# Nanobody mutations against a bacterial tail assembly chaperone

The nanobody covers a largely helical surface of a bacterial tail assembly chaperone, where hydrophobic side chains mingle with acids and amides. All structures and binding effects here are computed judgments of predicted interfaces, not measurements.

Target sequence: MCESLGTEPLESEIPVDYEDLPVDAQEALQIYNKLRDEWDGFNGVYLGKNYAGILDIFTILDVPVEDRRTLFDLINMIDRHRMKALAEEREARKSQK

Starting nanobody: QVQLVESGGGLVQAGGSLRLSCAASRRTIFFDEMAWFRQAPGKEREFVAKIDWISGSTTYGDSVKGRFTISRDKGKNTVYLQMDSLKPEDTAVYYCAAFIYLYLGGGPERIDYWGQGTQVTVSS

Predicted complex (target, then binder):
Amino acid sequence: MCESLGTEPLESEIPVDYEDLPVDAQEALQIYNKLRDEWDGFNGVYLGKNYAGILDIFTILDVPVEDRRTLFDLINMIDRHRMKALAEEREARKSQK
Amino acid sequence: QVQLVESGGGLVQAGGSLRLSCAASRRTIFFDEMAWFRQAPGKEREFVAKIDWISGSTTYGDSVKGRFTISRDKGKNTVYLQMDSLKPEDTAVYYCAAFIYLYLGGGPERIDYWGQGTQVTVSS
Repeated sequence: MCESLGTEPLESEIPVDYEDLPVDAQEALQIYNKLRDEWDGFNGVYLGKNYAGILDIFTILDVPVEDRRTLFDLINMIDRHRMKALAEEREARKSQK
Repeated sequence: QVQLVESGGGLVQAGGSLRLSCAASRRTIFFDEMAWFRQAPGKEREFVAKIDWISGSTTYGDSVKGRFTISRDKGKNTVYLQMDSLKPEDTAVYYCAAFIYLYLGGGPERIDYWGQGTQVTVSS
């Protein structure tokens, strides 16, 4: 279609993993990205996402009520995975000499 | 899995009007922006208009300001392009696009969805 006129689109970074995810996981990642990060500023420790306002986000995005529990669980899973990954990275840095 | 389907293209006389539509195939994908681009033969793709999905805020390319209007219907997952005062220079394939912006700790990322395009031909 546009093959003779160049590549589509040049500024895009498309994570192949994102588009291969089930729709529920894609939606969970989008909502997860809208939540604010929490940090312990004294210790530099990542505390995960702030869930204040998540119902407002569900409302603005017209998320059906019946889907909200599944999305919340997926968002929480992503959050815990990220918290674990950052904690492991922090421990690795402390072990450096 | 997400498809964007454009419709409303065709042949029109200079000074005429057309309305393009672009419907997304899935209501559960939360686009941040939807946009129209166009590409004439032998030219690079050109930005035409975009709309922020939540706020409705619009931005237009200089060549179409005052003649084209982008709008959306959130309930139908559809974006529209009203094209008035058409000129032969507006002849192009018009592409619908939708963008999702992600921040996963490594900086900004953008996921793009593109339609297959609809031909608009403006004769003098």

Numbering runs sequentially along each chain, not by an antibody scheme. Every mutation is in the nanobody, whose binding loops are CDR1, CDR2 and CDR3. Each design modifies the running best, initially the starting nanobody, and is compared with it.

## Design 1: Arg27→His, Ile29→Pro, Pro108→Tyr

Q: In CDR1, Arg27 rests against target Pro64, while Ile29 grazes target Gln26, Glu27 and Gln30. CDR3's Pro108 has no steady contact. How does replacing all three fare?

A: The design ranks far better and becomes the running best. The pose shifts: Pro29 settles against target Val23 and Gln26, His27 skims Val23, and Tyr108 finds no steady partner. Nanobody Tyr113 meets target Glu19, and a salt bridge from nanobody Lys74 to target Asp62 replaces one from nanobody Asp32 to target Lys34. Proline may stiffen CDR1 favorably, but no mutation can take sole credit.

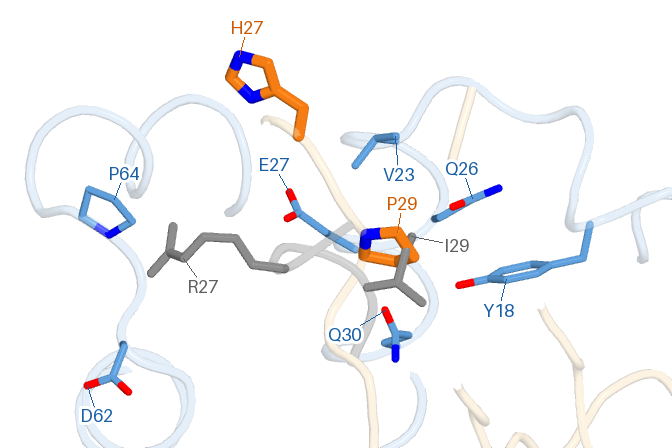
Ile29→Pro and Arg27→His near target Val23, Gln26, Glu27 and Pro64, with old side chains gray, new ones orange and target residues blue. The close-ups each come from a single predicted structure, whose polar contacts are dashed; the discussion ignores those that don't recur across predictions.

## Design 2: Tyr103→Phe

Q: CDR3's Tyr103 only brushes target Asn33. Does its hydroxyl matter?

A: The ranking is about the same, so Tyr103 stays. Phenylalanine keeps the light contact, suggesting the hydroxyl contributes little. Elsewhere, nanobody His27 engages target Val23 and Glu27, and the Lys74 salt bridge disappears.

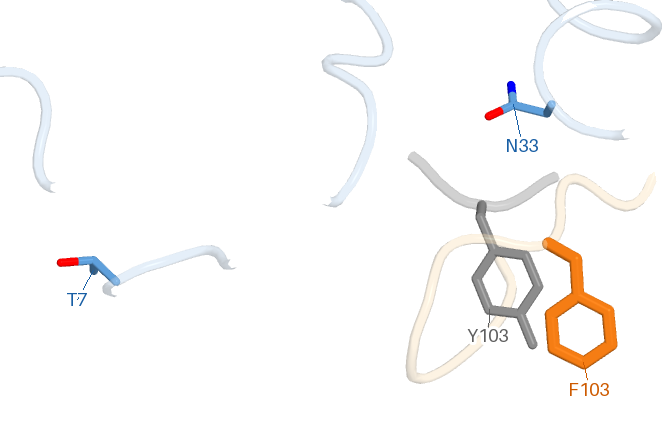
Tyr103→Phe with target Thr7 and Asn33.

## Design 3: Ile54→Met

Q: CDR2's Ile54 lies against target Ile60. What happens with another hydrophobic residue?

A: Methionine ranks far worse, and the nanobody cannot be placed reliably. Compact, branched isoleucine may fit this spot more snugly than a long, flexible chain.

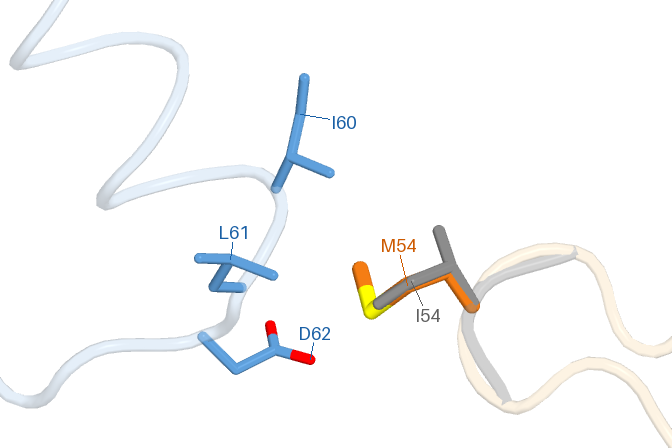
Ile54→Met, overlaid on the earlier pose, near target Ile60, Leu61 and Asp62.

## Design 4: His27→Trp

Q: Nanobody His27 makes glancing contact with target Val23. How does a larger ring fare?

A: It ranks far worse, leaving the binding pose uncertain. So faint an original contact does not explain the drop; tryptophan's bulk might disturb CDR1 itself.

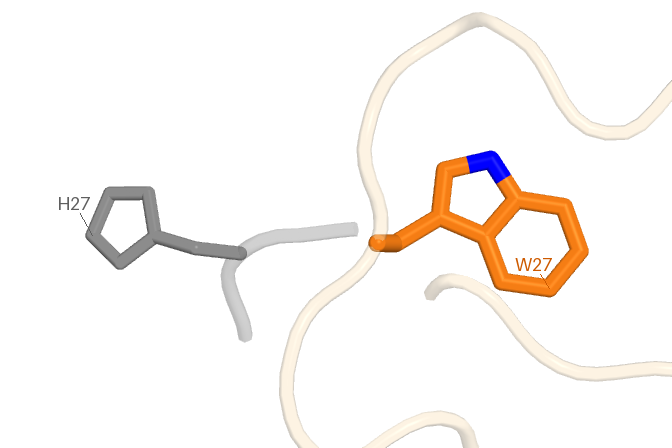
His27→Trp, overlaid on the earlier pose, with no target residue close enough to draw.

## Design 5: Pro29→Ala

Q: Nanobody Pro29 sits against target Val23 and Gln26. What does alanine do here?

A: The result ranks far worse, with no dependable pose. Alanine is small too, but lacks the ring that restrains proline's backbone and probably shapes the loop.

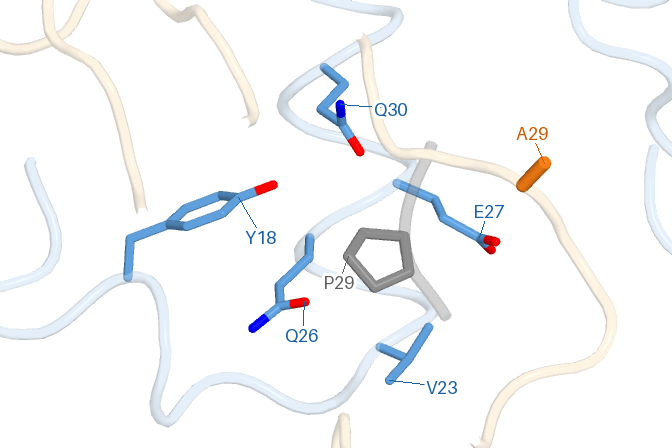
Pro29→Ala, overlaid on the earlier pose, near target Val23 and Gln26.

## Design 6: Tyr113→Ser

Q: CDR3's Tyr113 leans on target Glu19. What follows from keeping a hydroxyl but removing the ring?

A: A far worse ranking follows, and the placement is unclear. Serine is probably too short to reach Glu19 or cover its carbon chain.

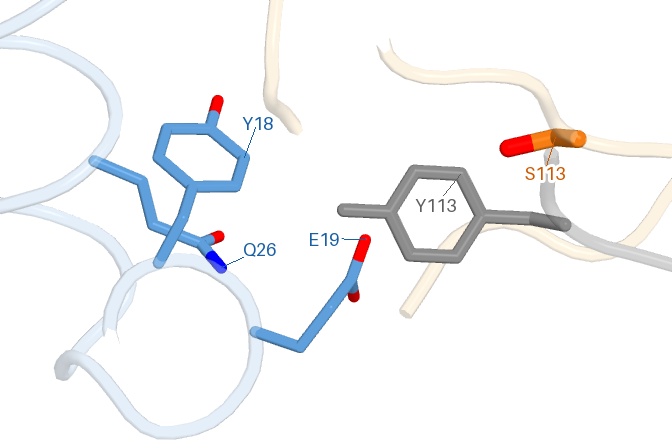
Tyr113→Ser with target Tyr18, Glu19 and Gln26.

## Design 7: Ile111→His

Q: CDR3's Ile111 nestles against target Tyr18 and Glu19. How does a polar ring compare?

A: The two rank about level, and Ile111 is kept. Histidine preserves both contacts and hydrogen-bonds to Glu19, while nanobody Ile100 reaches target Tyr18. The new bond may merely repay the cost of stripping water from polar groups.

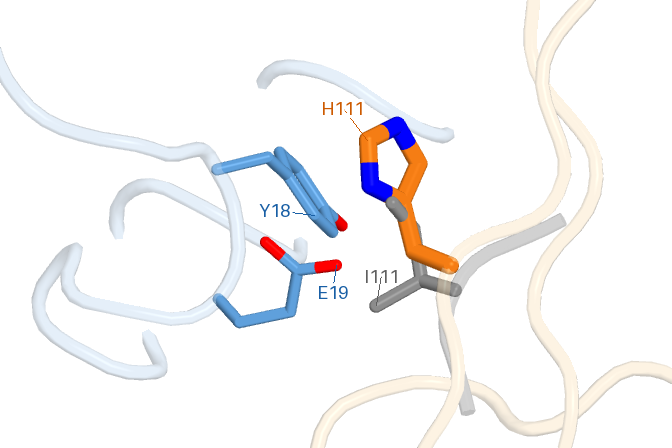
Ile111→His beside target Tyr18 and Glu19.

## Design 8: Phe30→Tyr, Leu104→Gly, Ile111→Ala

Q: CDR1's Phe30 sits among target Glu27, Gln30, Ile31, Leu61 and Val63, its backbone hydrogen-bonded to Gln30. In CDR3, Leu104 touches target Ile14, and Ile111 touches target Tyr18 and Glu19. What is the combined effect?

A: The trio ranks far worse and yields no trustworthy pose. A hydroxyl in a greasy pocket or the trimmed CDR3 side chains could be responsible; their effects cannot be separated.

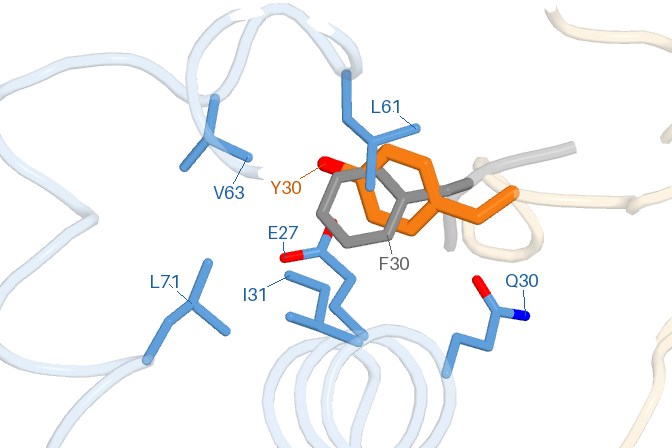
Phe30→Tyr among target Glu27, Gln30, Ile31, Leu61 and Val63.

## Design 9: Pro29→Met

Q: How does a longer hydrophobic chain fare at nanobody Pro29, against target Val23 and Gln26?

A: Methionine ranks far worse, without a settled pose. Since alanine also fares poorly, proline's shape seems more important than side-chain size.

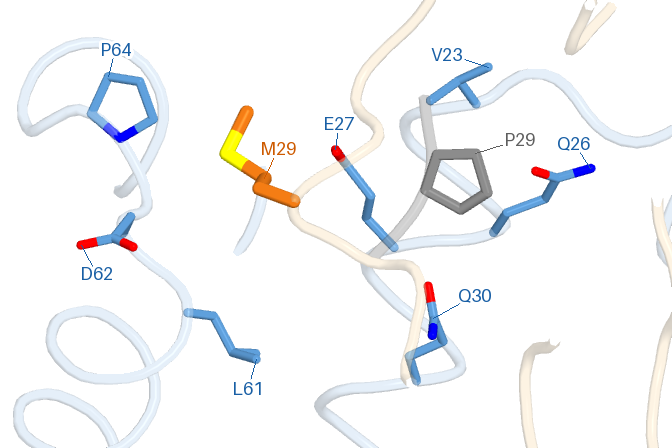
Pro29→Met, overlaid on the earlier pose, near target Val23, Gln26 and Glu27.

## Design 10: Ile100→Ala

Q: CDR3's Ile100 presses against target Gln30. What does shortening it do?

A: The design ranks far worse, and its orientation is in doubt. Alanine may leave a gap beside Gln30 or remove support for CDR3.

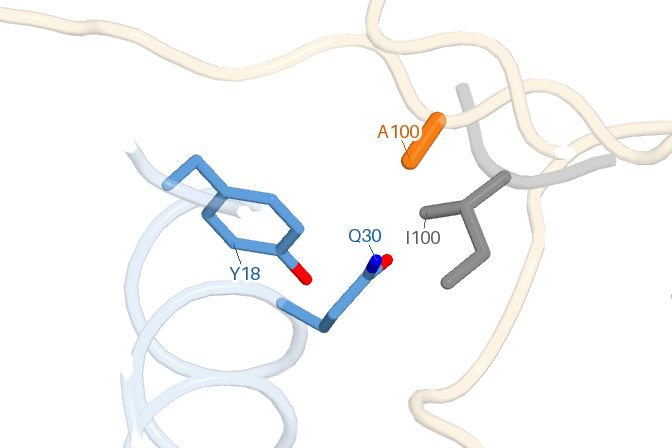
Ile100→Ala with target Tyr18 and Gln30.

## Design 11: Phe30→Asn

Q: Nanobody Phe30 occupies the pocket lined by target Ile31, Leu61 and Val63. How does an amide compare?

A: Asparagine ranks far worse, and no convincing complex emerges. Small and polar, it probably underfills the pocket, whose hydrophobic walls offer it little hydrogen bonding.

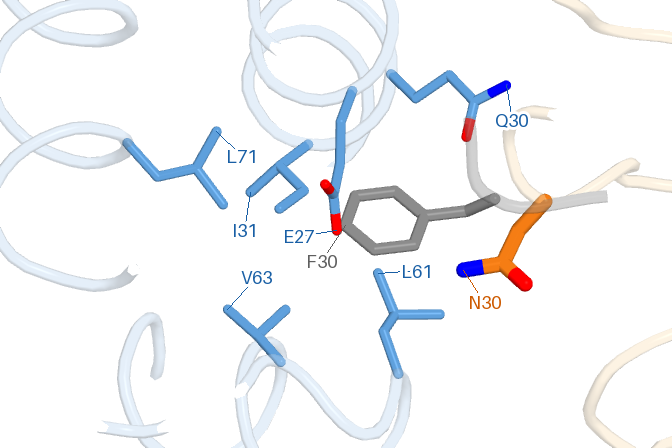
Phe30→Asn among target Ile31, Leu61, Val63 and Leu71.

## Design 12: His27→Arg, Pro29→Ile, Gly107→Arg

Q: Nanobody His27 skims target Val23, Pro29 contacts target Val23 and Gln26, and CDR3's Gly107 has no steady partner. What comes of restoring the original CDR1 while adding arginine at 107?

A: This ranks far worse. The pose shifts, bringing Ile29 against target Glu27 and Leu61, while Arg27 grazes target Glu27, Pro64 and Asp67. Arg107 makes no lasting contact. Nanobody Leu104 gains target Leu29, but Tyr113 loses target Glu19. The CDR1 changes thus plausibly drive design 1's gain, though Arg107 clouds the comparison.

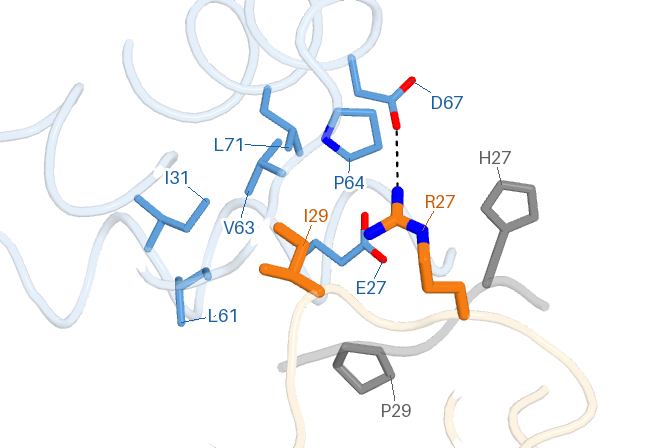
Pro29→Ile and His27→Arg near target Glu27, Leu61, Pro64 and Asp67, with the old nanobody overlaid on the new pose.

## Design 13: Pro29→Phe, Phe30→Ile, Tyr113→Glu

Q: Nanobody Pro29 meets target Val23 and Gln26, Phe30 fills the pocket by target Ile31, and Tyr113 contacts target Glu19. How do these substitutions fare together?

A: Together they rank far worse, with no reliable placement. Losing proline, shrinking the pocket residue and setting an acid beside Glu19 could each contribute.

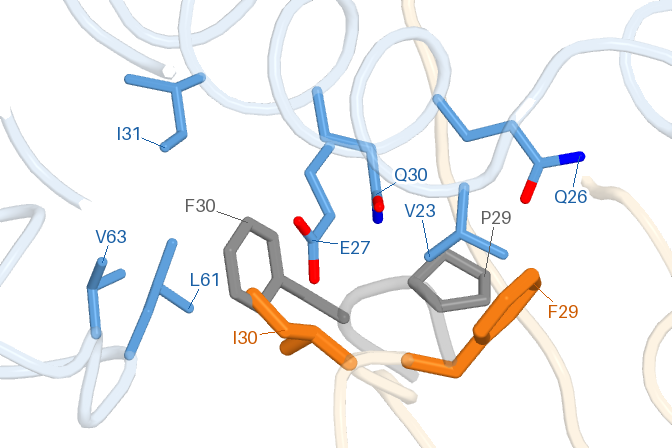
Phe30→Ile and Pro29→Phe, overlaid on the earlier pose, near target Val23, Gln26, Ile31 and Leu61.

## Design 14: Glu109→Arg

Q: CDR3's Glu109 has no steady target contact. What does reversing its charge do?

A: Arginine ranks better, giving a new running best. In a shifted pose, it forms a salt bridge with target Glu19, hydrogen-bonds to the backbone of target Pro15 and Val16, and lies against Val16. Nanobody His27 also engages target Val23 and Glu27, while Leu102 loses target Asn33. A long, positive hydrogen-bond donor likely suits this acidic region and its backbone oxygens.

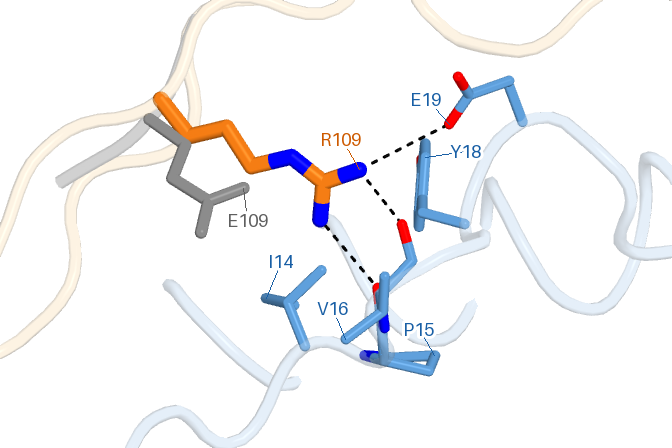
Glu109→Arg with target Pro15, Val16 and Glu19.

## Design 15: Leu104→Gln

Q: CDR3's Leu104 rests on target Ile14, in a loop. How does a polar side chain fare?

A: It ranks better, so Gln104 joins Arg109 in the running best. Glutamine trades the Ile14 contact for a hydrogen bond to target Ser12. An amide may suit this edge of the interface because it can bond to both target and water.

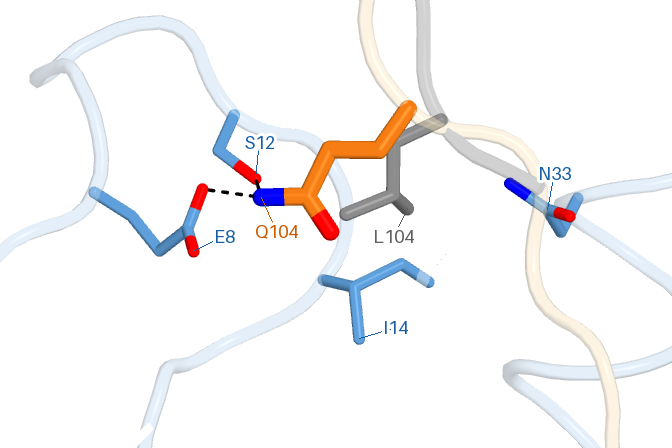
Leu104→Gln with target Ser12, Ile14 and Asn33.

## Design 16: Phe30→Val

Q: Nanobody Phe30 still contacts target Glu27, Gln30, Ile31, Leu61 and Val63. What happens with a smaller hydrophobic residue?

A: Valine ranks far worse, leaving the pose unresolved. Taken with asparagine's result, this suggests that the pocket needs filling and that hydrophobicity alone is insufficient.

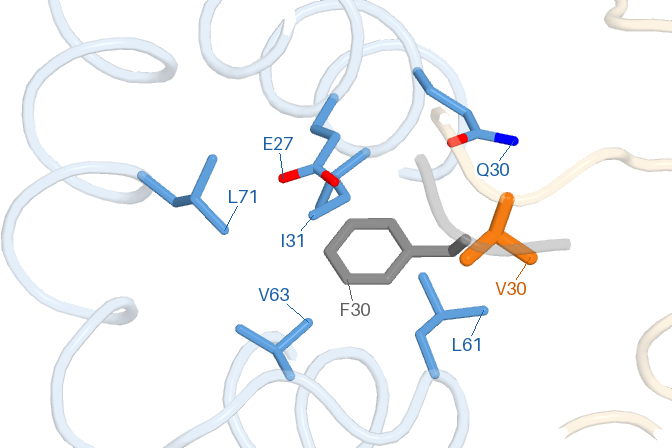
Phe30→Val among target Ile31, Leu61, Val63 and Leu71.

## Design 17: Pro29→Ile, Phe30→Tyr, Ile54→Asp

Q: Nanobody Pro29 touches target Val23 and Gln26, Phe30 occupies the hydrophobic pocket, and Ile54 meets target Ile60. Where does this combination rank?

A: It ranks far worse, with no credible pose. It removes proline's restraint and adds polar groups at hydrophobic contacts, any of which might be costly.

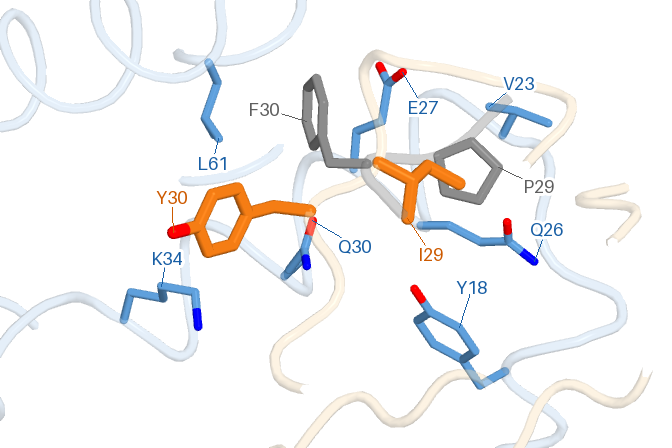
Phe30→Tyr and Pro29→Ile near target Val23, Gln26, Ile31 and Leu61.

## Design 18: Pro29→Gln

Q: Nanobody Pro29 borders both hydrophobic Val23 and polar Gln26 on the target. How does glutamine fare?

A: The ranking is far worse and the placement uncertain. Small, hydrophobic and polar replacements all fall short, again pointing to proline's ring.

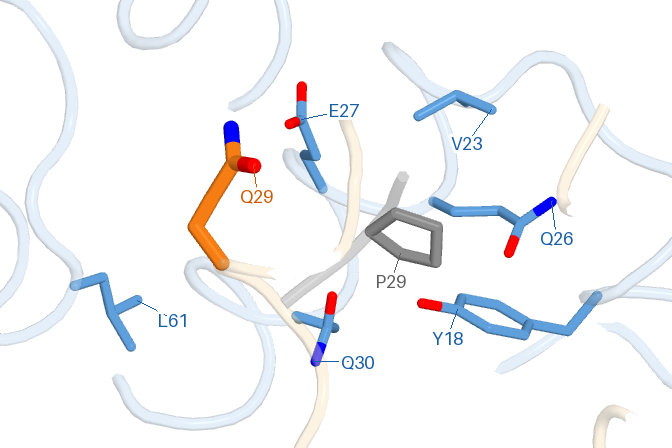
Pro29→Gln, overlaid on the earlier pose, near target Val23, Gln26 and Glu27.

## Design 19: Phe30→Tyr, Ile54→Leu, Arg109→Asn

Q: Nanobody Phe30 fills the pocket, Ile54 contacts target Ile60, and Arg109 engages target Pro15, Val16 and Glu19. What results from changing all three?

A: The design ranks far worse and cannot be positioned with confidence. Asparagine cannot form arginine's salt bridge, but the other mutations may share the blame. Tyr30 never appears alone, so its own effect is unknown.

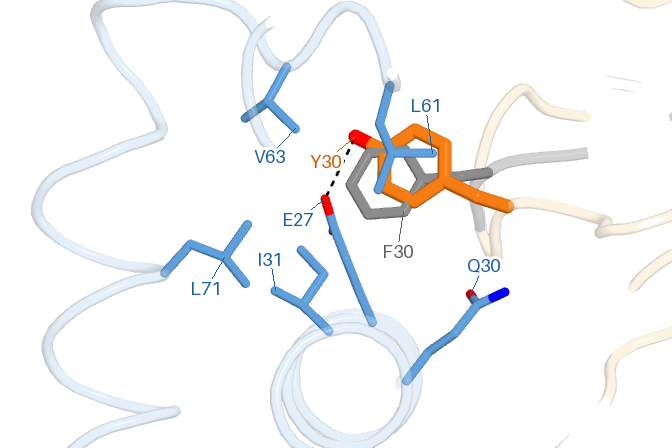
Phe30→Tyr among target Gln30, Ile31, Leu61 and Val63.

## The final design

Design 15 is the overall best, carrying Arg27→His, Ile29→Pro, Leu104→Gln, Pro108→Tyr and Glu109→Arg. It ranks far better than the start, with a confidently predicted interface.

Final nanobody: QVQLVESGGGLVQAGGSLRLSCAASRHTPFFDEMAWFRQAPGKEREFVAKIDWISGSTTYGDSVKGRFTISRDKGKNTVYLQMDSLKPEDTAVYYCAAFIYLYQGGGYRRIDYWGQGTQVTVSS

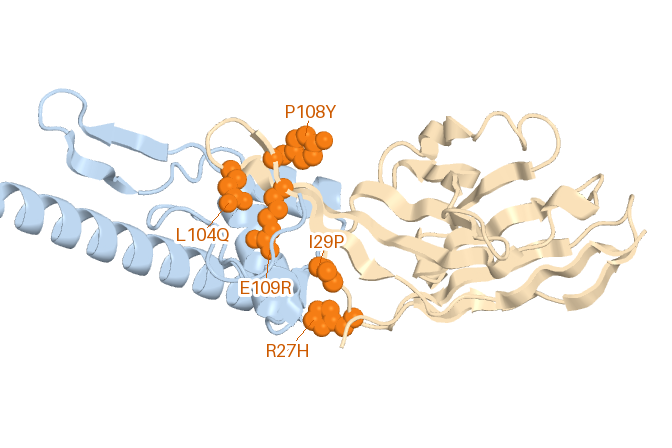
The whole final complex, with the target pale blue, the nanobody pale orange and side chains that differ from the start as orange spheres.

## What this target wants

In CDR1, the predictions favor phenylalanine at nanobody position 30, filling the pocket of target Ile31, Leu61 and Val63. They also favor proline at 29, against target Val23 and Gln26, and histidine at 27, which hydrogen-bonds to target Glu27. Isoleucine is preferred at nanobody positions 54 and 100, facing target Ile60 and Gln30 respectively.

Around target Glu19, the predictions favor nanobody Arg109 for charge and hydrogen bonding, and Tyr113 for its ring and its hydrogen bond to target Gln26. Nanobody Gln104 supplies a polar partner for target Ser12. Position 103 accepts tyrosine or phenylalanine, and 111 accepts isoleucine or histidine. Nanobody Leu102 contacts target Ile14, Tyr18 and Gln30 but is never varied.

The predictions argue against replacing nanobody Pro29, shrinking its Phe30, Ile100 or Tyr113, placing tryptophan at 27 or methionine at 54, and keeping glutamate at 109.